The target was a DHHA1 domain-containing protein from Eubacteriales, possibly just one domain of it. The site lay mostly on helices, with neighbouring loops and strand residues at its edge.

Target sequence: MALLAVKFNDKINLVFACSKNLKDINMGVLLKDAINLIDGKGGGSKVLAQGGGKNNGNLEATLDYAFMKIEKTL

Starting nanobody (VHH): QVQLVESGGGLVQAGGSLRLSCAASGFTGPIVHMYWYRQAPGKEREWVAAIYGSEGTPRYADSVKGRFTISRDNAKNTVYLQMNSLKPEDTAVYYCNVNVQYSADRYRNYWGQGTQVTVSA

Every structure here was predicted, and every outcome reflects a computed assessment of the interface rather than a measurement. Numbering is sequential along each chain, not an antibody scheme, and all edits were to the nanobody.

In the starting model, the nanobody's CDR1 and CDR2 faced the target's helical stretch from Glu60 to Lys72, helped by framework Trp47. CDR3 reached target Asn36, Leu37 and Asp39. This design was the first running best.

Candidate 1 was Tyr52Arg + Arg59Met, both in CDR2. Tyr52 had hydrogen-bonded to target Asp64 and the backbone of Ala61 and Tyr65, while resting against Tyr65 and Met68. Arg59 had lain across target Asp64 and Met68, forming salt bridges with Asp64 and Glu71. The pair scored below the start. No reliable pose emerged, but losing an aromatic ring and a well-placed charge together was a plausible cause.

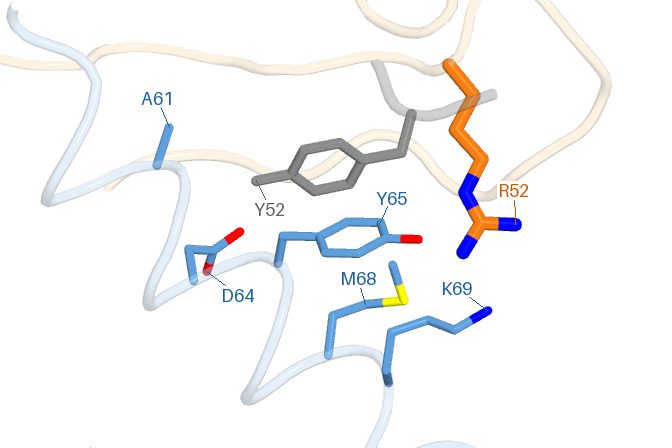
Tyr52Arg overlaid on the earlier pose, with the old side chain gray, the new one orange, and target Ala61, Asp64, Tyr65, Met68 and Lys69 blue. These views use one predicted model apiece and draw its polar contacts as dashes; the text follows the consensus of the predictions, so the two can differ.

Candidate 2, Tyr52Trp + Asn109Ser, changed the same tyrosine and a CDR3 asparagine that had hydrogen-bonded to target Asp39 and the Leu37 backbone. It was a poorer predicted binder, with an uncertain placement. Tryptophan lacks tyrosine's hydroxyl and serine has less reach than asparagine, so either edit could have cost hydrogen bonds.

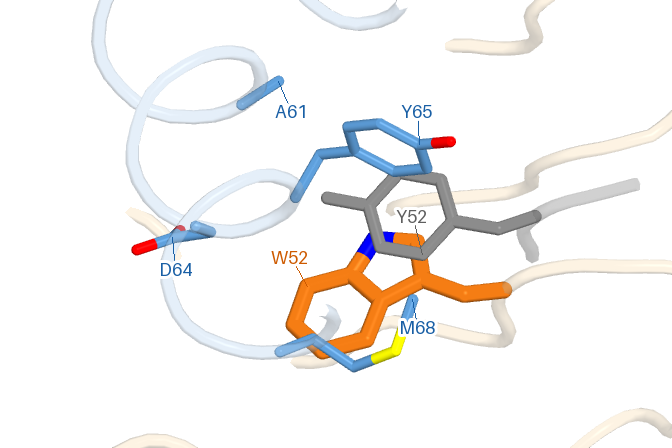
Tyr52Trp beside target Ala61, Asp64, Tyr65 and Met68.

Candidate 3 was Tyr35Phe + Thr57Phe. Tyr35 in CDR1 had touched target Ala61, and Thr57 in CDR2 had hydrogen-bonded to target Lys72. This was a predicted gain and became the running best. Phe35 contacted target Leu37 as well as Ala61, while Phe57 lay against target Met68 and Lys72. A ring probably suited the methionine and the lysine's hydrocarbon stem, though neither edit was tested alone.

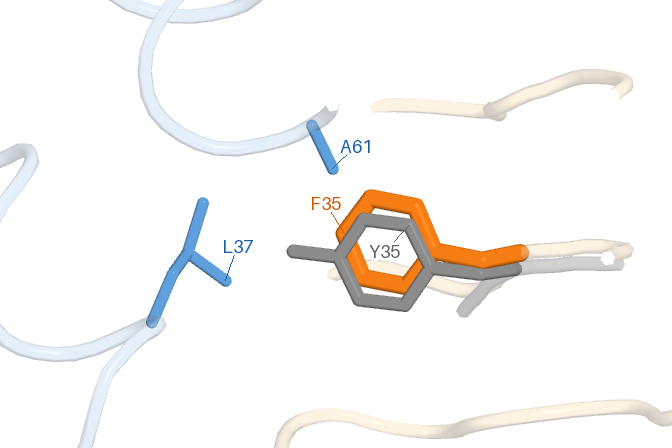
Tyr35Phe with target Leu37 and Ala61.

Candidate 4, Arg59Asn + Asn99Asp, replaced the arginine paired with target Asp64 and Glu71, and a CDR3 residue that had hydrogen-bonded to target Asn36 and touched Leu37. It scored far below the running best and could not be placed confidently. Removing a positive charge while adding a negative one probably suited this partly acidic site poorly.

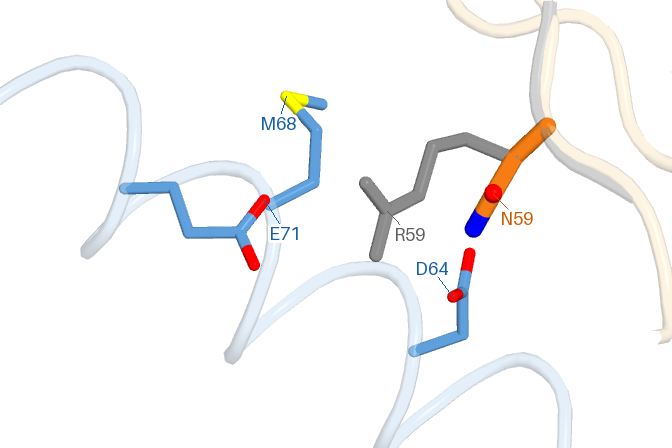
Arg59Asn overlaid on the earlier pose, near target Asp64, Met68 and Glu71.

Candidate 5 was His33Leu + Asn109Tyr. His33 in CDR1 had sat against target Leu37 and Tyr65. Asn109 by now touched target Leu37 and hydrogen-bonded to Asp39 and the backbone of Asn36 and Leu37. The predicted loss was large, with no dependable pose. Tyrosine may have been too bulky for that polar niche, or the histidine ring may have been missed.

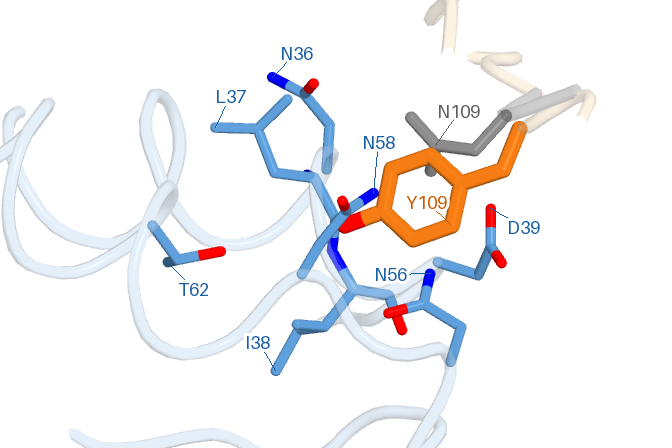
Asn109Tyr overlaid on the earlier pose, near target Asn36, Leu37, Asp39 and Asn56.

Candidate 6 changed only that hydrogen-bonding asparagine, as Asn109Trp. The edit was expected to reduce affinity. Trp109 kept the target Asn36 backbone bond and Leu37 packing, but lost the bonds to Asp39 and the Leu37 backbone. Nanobody Phe35 and Asn99 also lost contact with Leu37, and Asn97 lost its bond to target Asn58, suggesting that the large ring disturbed its neighbours.

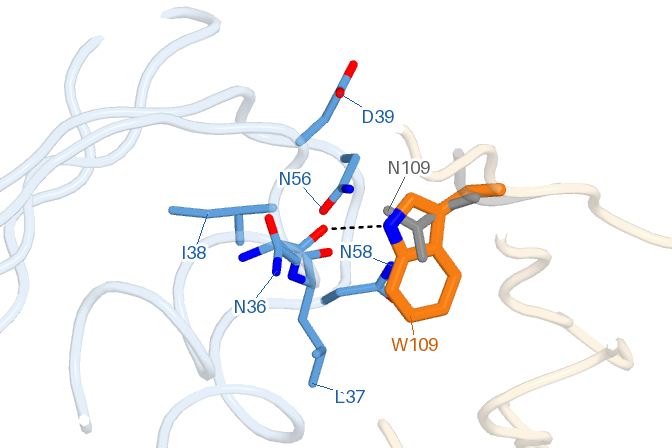
Asn109Trp among target Asn36, Leu37, Asp39 and Asn58.

Candidate 7, Asn109Thr, again replaced the partner of target Asn36, Leu37 and Asp39. It scored above the running best and was carried forward. Thr109 hydrogen-bonded to target Asp39 through both backbone and side chain, and it touched and bonded to Asn56. Elsewhere, nanobody Asp105 gained a salt bridge to target Lys41, and Asn99 traded its Leu37 contact for a bond to the target's Asn36 backbone. A compact hydroxyl-bearing residue apparently fitted well between these polar loops.

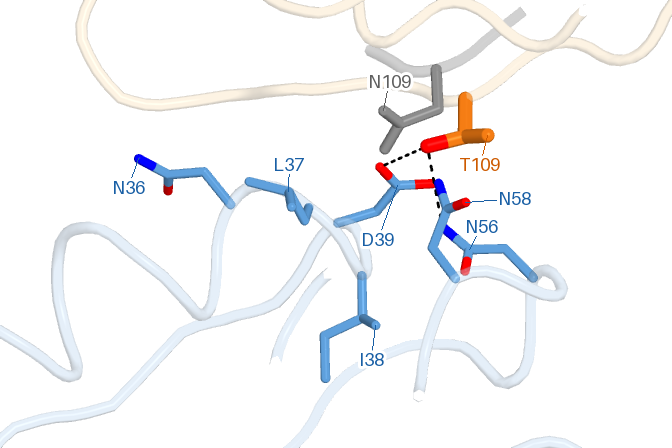
Asn109Thr among target Asn36, Leu37, Asp39 and Asn56.

Candidate 8 was Phe35Tyr + Asn97Gly. Phe35 had contacted target Leu37 and Ala61, and Asn97 in CDR3 had hydrogen-bonded to target Asn58. A large predicted gain made this the running best. Tyr35 kept both contacts and also packed against and bonded to Asn58, while Gly97 made no consistent contact. Framework Tyr37 shifted its backbone bond from target Gly57 to Ala61, and framework Arg45 picked up Gly57. Since Tyr35 had lacked the Asn58 bond in the starting design, glycine may have made room for its hydroxyl, although the edits were not separated.

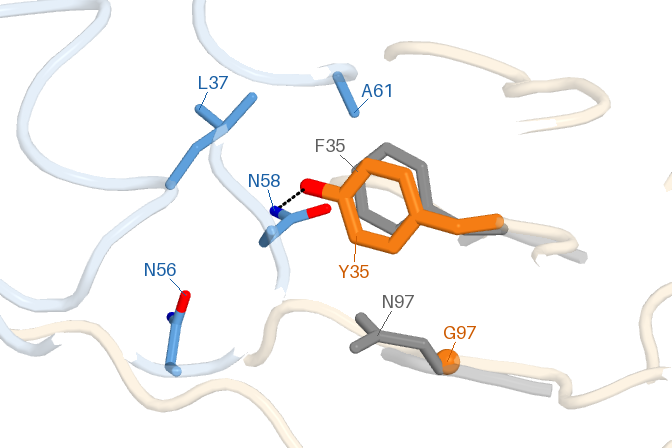
Phe35Tyr + Asn97Gly with target Leu37, Asn56, Asn58 and Ala61.

Candidate 9, Tyr52Asn, replaced the ring that had lain on target Tyr65 and Met68 and bonded to Asp64 and the helix backbone. It was a much poorer predicted binder, and its pose was unresolved. Asparagine can form hydrogen bonds, but it probably lacked the reach and flat surface needed here.

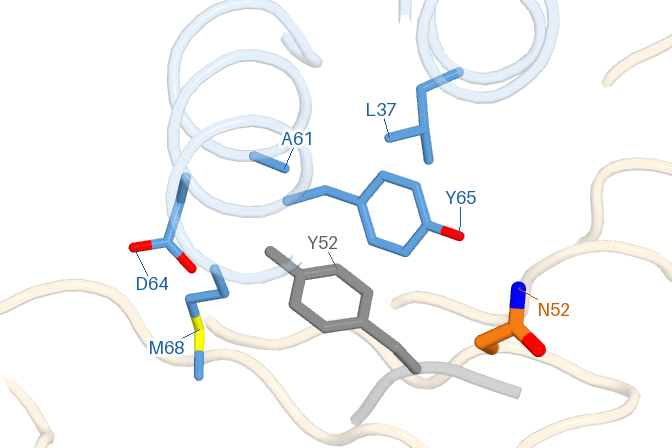
Tyr52Asn near target Ala61, Asp64, Tyr65 and Met68.

Candidate 10, Tyr35Glu + Tyr52Phe, altered that same residue and the tyrosine contacting target Leu37, Asn58 and Ala61. It fell far below the running best, leaving no trustworthy contacts to inspect. Glutamate would have put a charge against nonpolar side chains, and phenylalanine had no hydroxyl to offer the helix. Either could have been responsible.

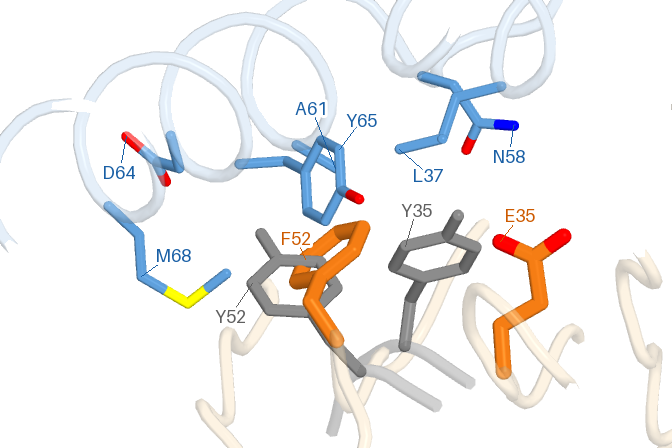
Tyr35Glu + Tyr52Phe with target Leu37, Asn58, Ala61, Asp64, Tyr65 and Met68.

Candidate 11 was Arg59Lys + Thr109Ser. Arg59 had bridged target Asp64 and Glu71, and Thr109 had bonded to target Asp39, Asn56 and the Leu37 backbone. These conservative swaps brought a large predicted loss and no settled pose. Lysine may have spanned the acids less well than arginine's broad guanidinium group, or threonine's methyl may have helped orient its hydroxyl.

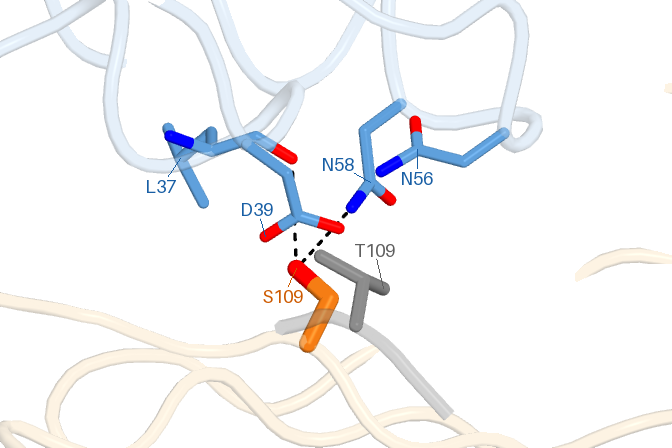
Thr109Ser beside target Leu37, Asp39, Asn56 and Asn58.

Candidate 12, His33Val + Tyr52Ile, exchanged two rings that had both touched target Tyr65, with His33 also on Leu37 and Tyr52 on Met68. It was expected to reduce affinity sharply. The model gave no clear placement, but short branched side chains presumably could not reproduce the ring packing or the tyrosine's hydrogen bonds.

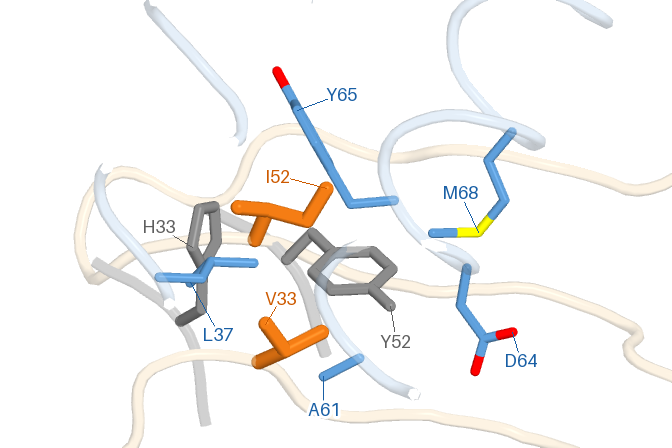
His33Val + Tyr52Ile with target Leu37, Ala61, Asp64, Tyr65 and Met68.

Candidate 13 was Tyr35Ile, at the residue that had covered target Leu37 and Ala61 and bonded to Asn58. It scored far below the running best. Ile35 only grazed those residues, and the framework contacts shifted, with Arg45 losing its bond to target Gly57. Hydrophobicity alone seemed insufficient without the ring's length.

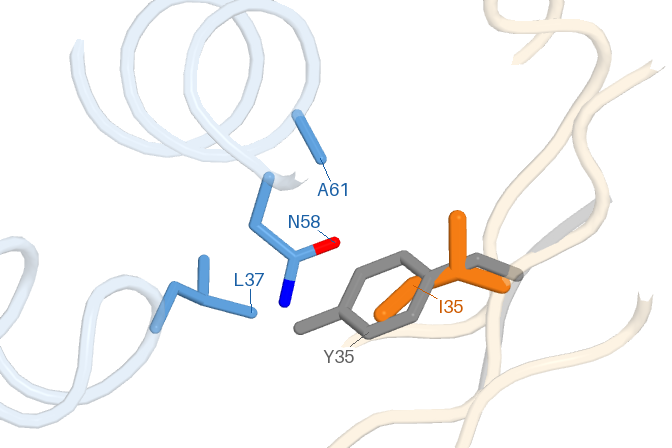
Tyr35Ile facing target Leu37, Asn58 and Ala61.

Candidate 14, Thr109Ile, replaced the hydrogen-bond partner of target Leu37, Asp39 and Asn56. The result was a large predicted loss. Ile109 made none of those bonds and merely rested against target Asn58, while nanobody Tyr35 lost contact with Leu37. Both side chains are beta-branched, which pointed to the missing hydroxyl or the added bulk.

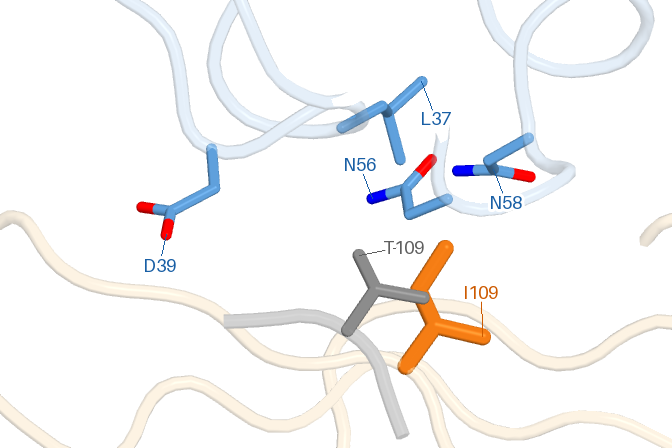
Thr109Ile beside target Leu37, Asp39, Asn56 and Asn58.

Candidate 15 was Tyr35Asn, again at the ring spanning target Leu37, Asn58 and Ala61. Predicted binding was far poorer, and the pose was uncertain. As with isoleucine, the side chain was probably too short to fill the space, even though this one could hydrogen-bond.

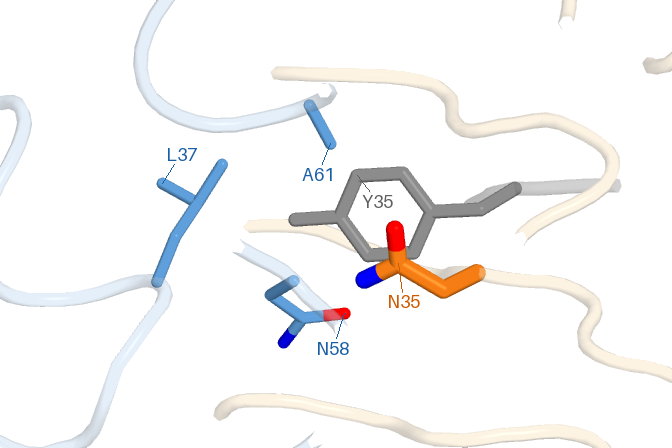
Tyr35Asn facing target Leu37, Asn58 and Ala61.

Candidate 16 was Phe57Tyr + Arg108Lys. Phe57 had leaned on target Met68 and Lys72, and Arg108 in CDR3 had sat near the similarly charged target Lys54. Predicted affinity was essentially unchanged, so the running best stayed. Tyr57 kept the same packing and Lys108 the same charge proximity, suggesting that neither swap altered much.

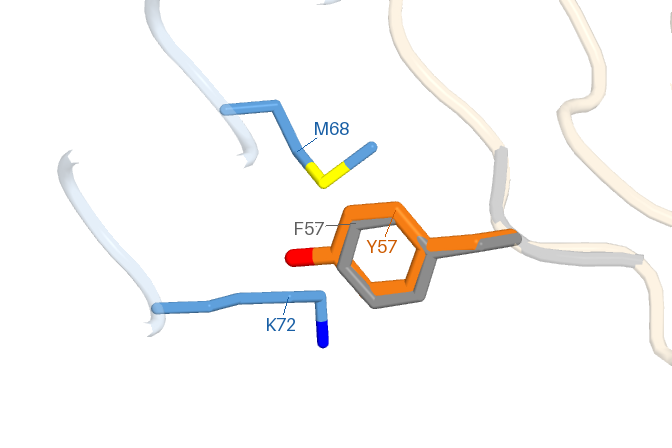
Phe57Tyr against target Met68 and Lys72.

Candidate 17 was Arg106Leu + Tyr107Asn, both in CDR3. Arg106 had been close to another positive charge, target Lys41, and Tyr107 had rested on target Asn36. The pair scored far below the running best. Leu106 had no stable contact, Asn107 still touched Asn36, and nanobody Tyr35 lost target Leu37. These changes did not readily explain so large a drop.

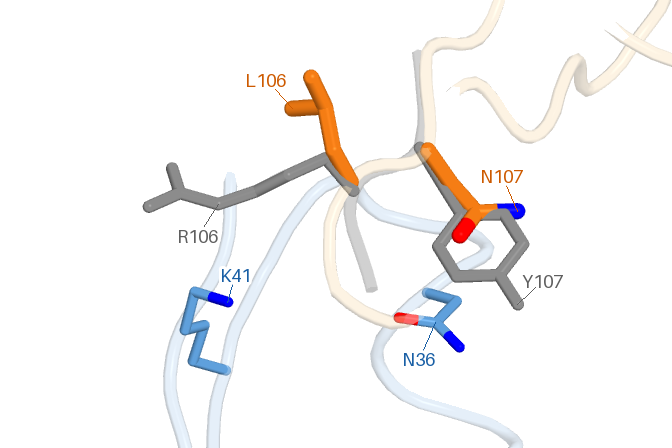
Arg106Leu + Tyr107Asn near target Asn36 and Lys41.

The overall best was candidate 8, a far better predicted binder than the start, with a confidently modelled interface. Its net edits were Thr57Phe + Asn97Gly + Asn109Thr, as position 35 had returned to tyrosine.

Final sequence: QVQLVESGGGLVQAGGSLRLSCAASGFTGPIVHMYWYRQAPGKEREWVAAIYGSEGFPRYADSVKGRFTISRDNAKNTVYLQMNSLKPEDTAVYYCGVNVQYSADRYRTYWGQGTQVTVSA

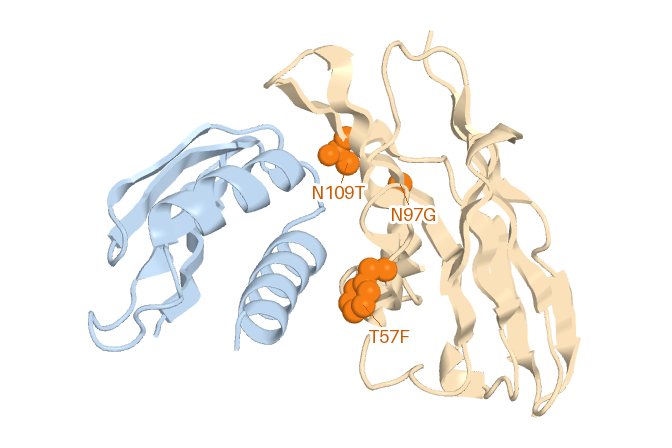
The final complex, with the target pale blue, the nanobody pale orange, and side chains that differ from the start as orange spheres.

Against this target, the predictions favoured aromatic rings along the helix, backed by well-placed polar groups. On the nanobody, that meant Tyr52 against target Asp64, Tyr65 and Met68, and Tyr35, accompanied by Gly97, against target Leu37, Asn58 and Ala61. Either phenylalanine or tyrosine served at 57, over target Met68 and Lys72. At 109, threonine was preferred for hydrogen bonding to target Asp39 and Asn56. Nanobody Arg59, His33 and the Arg106/Tyr107 pair looked worth keeping, though they were changed only in double edits, and framework Tyr37, Arg45, Trp47 and Trp111 made contacts but were never varied. The predictions argued against non-aromatic residues at 35 or 52, bulky or purely hydrophobic ones at 109 and, more tentatively, replacing the arginine that faced target Asp64 and Glu71.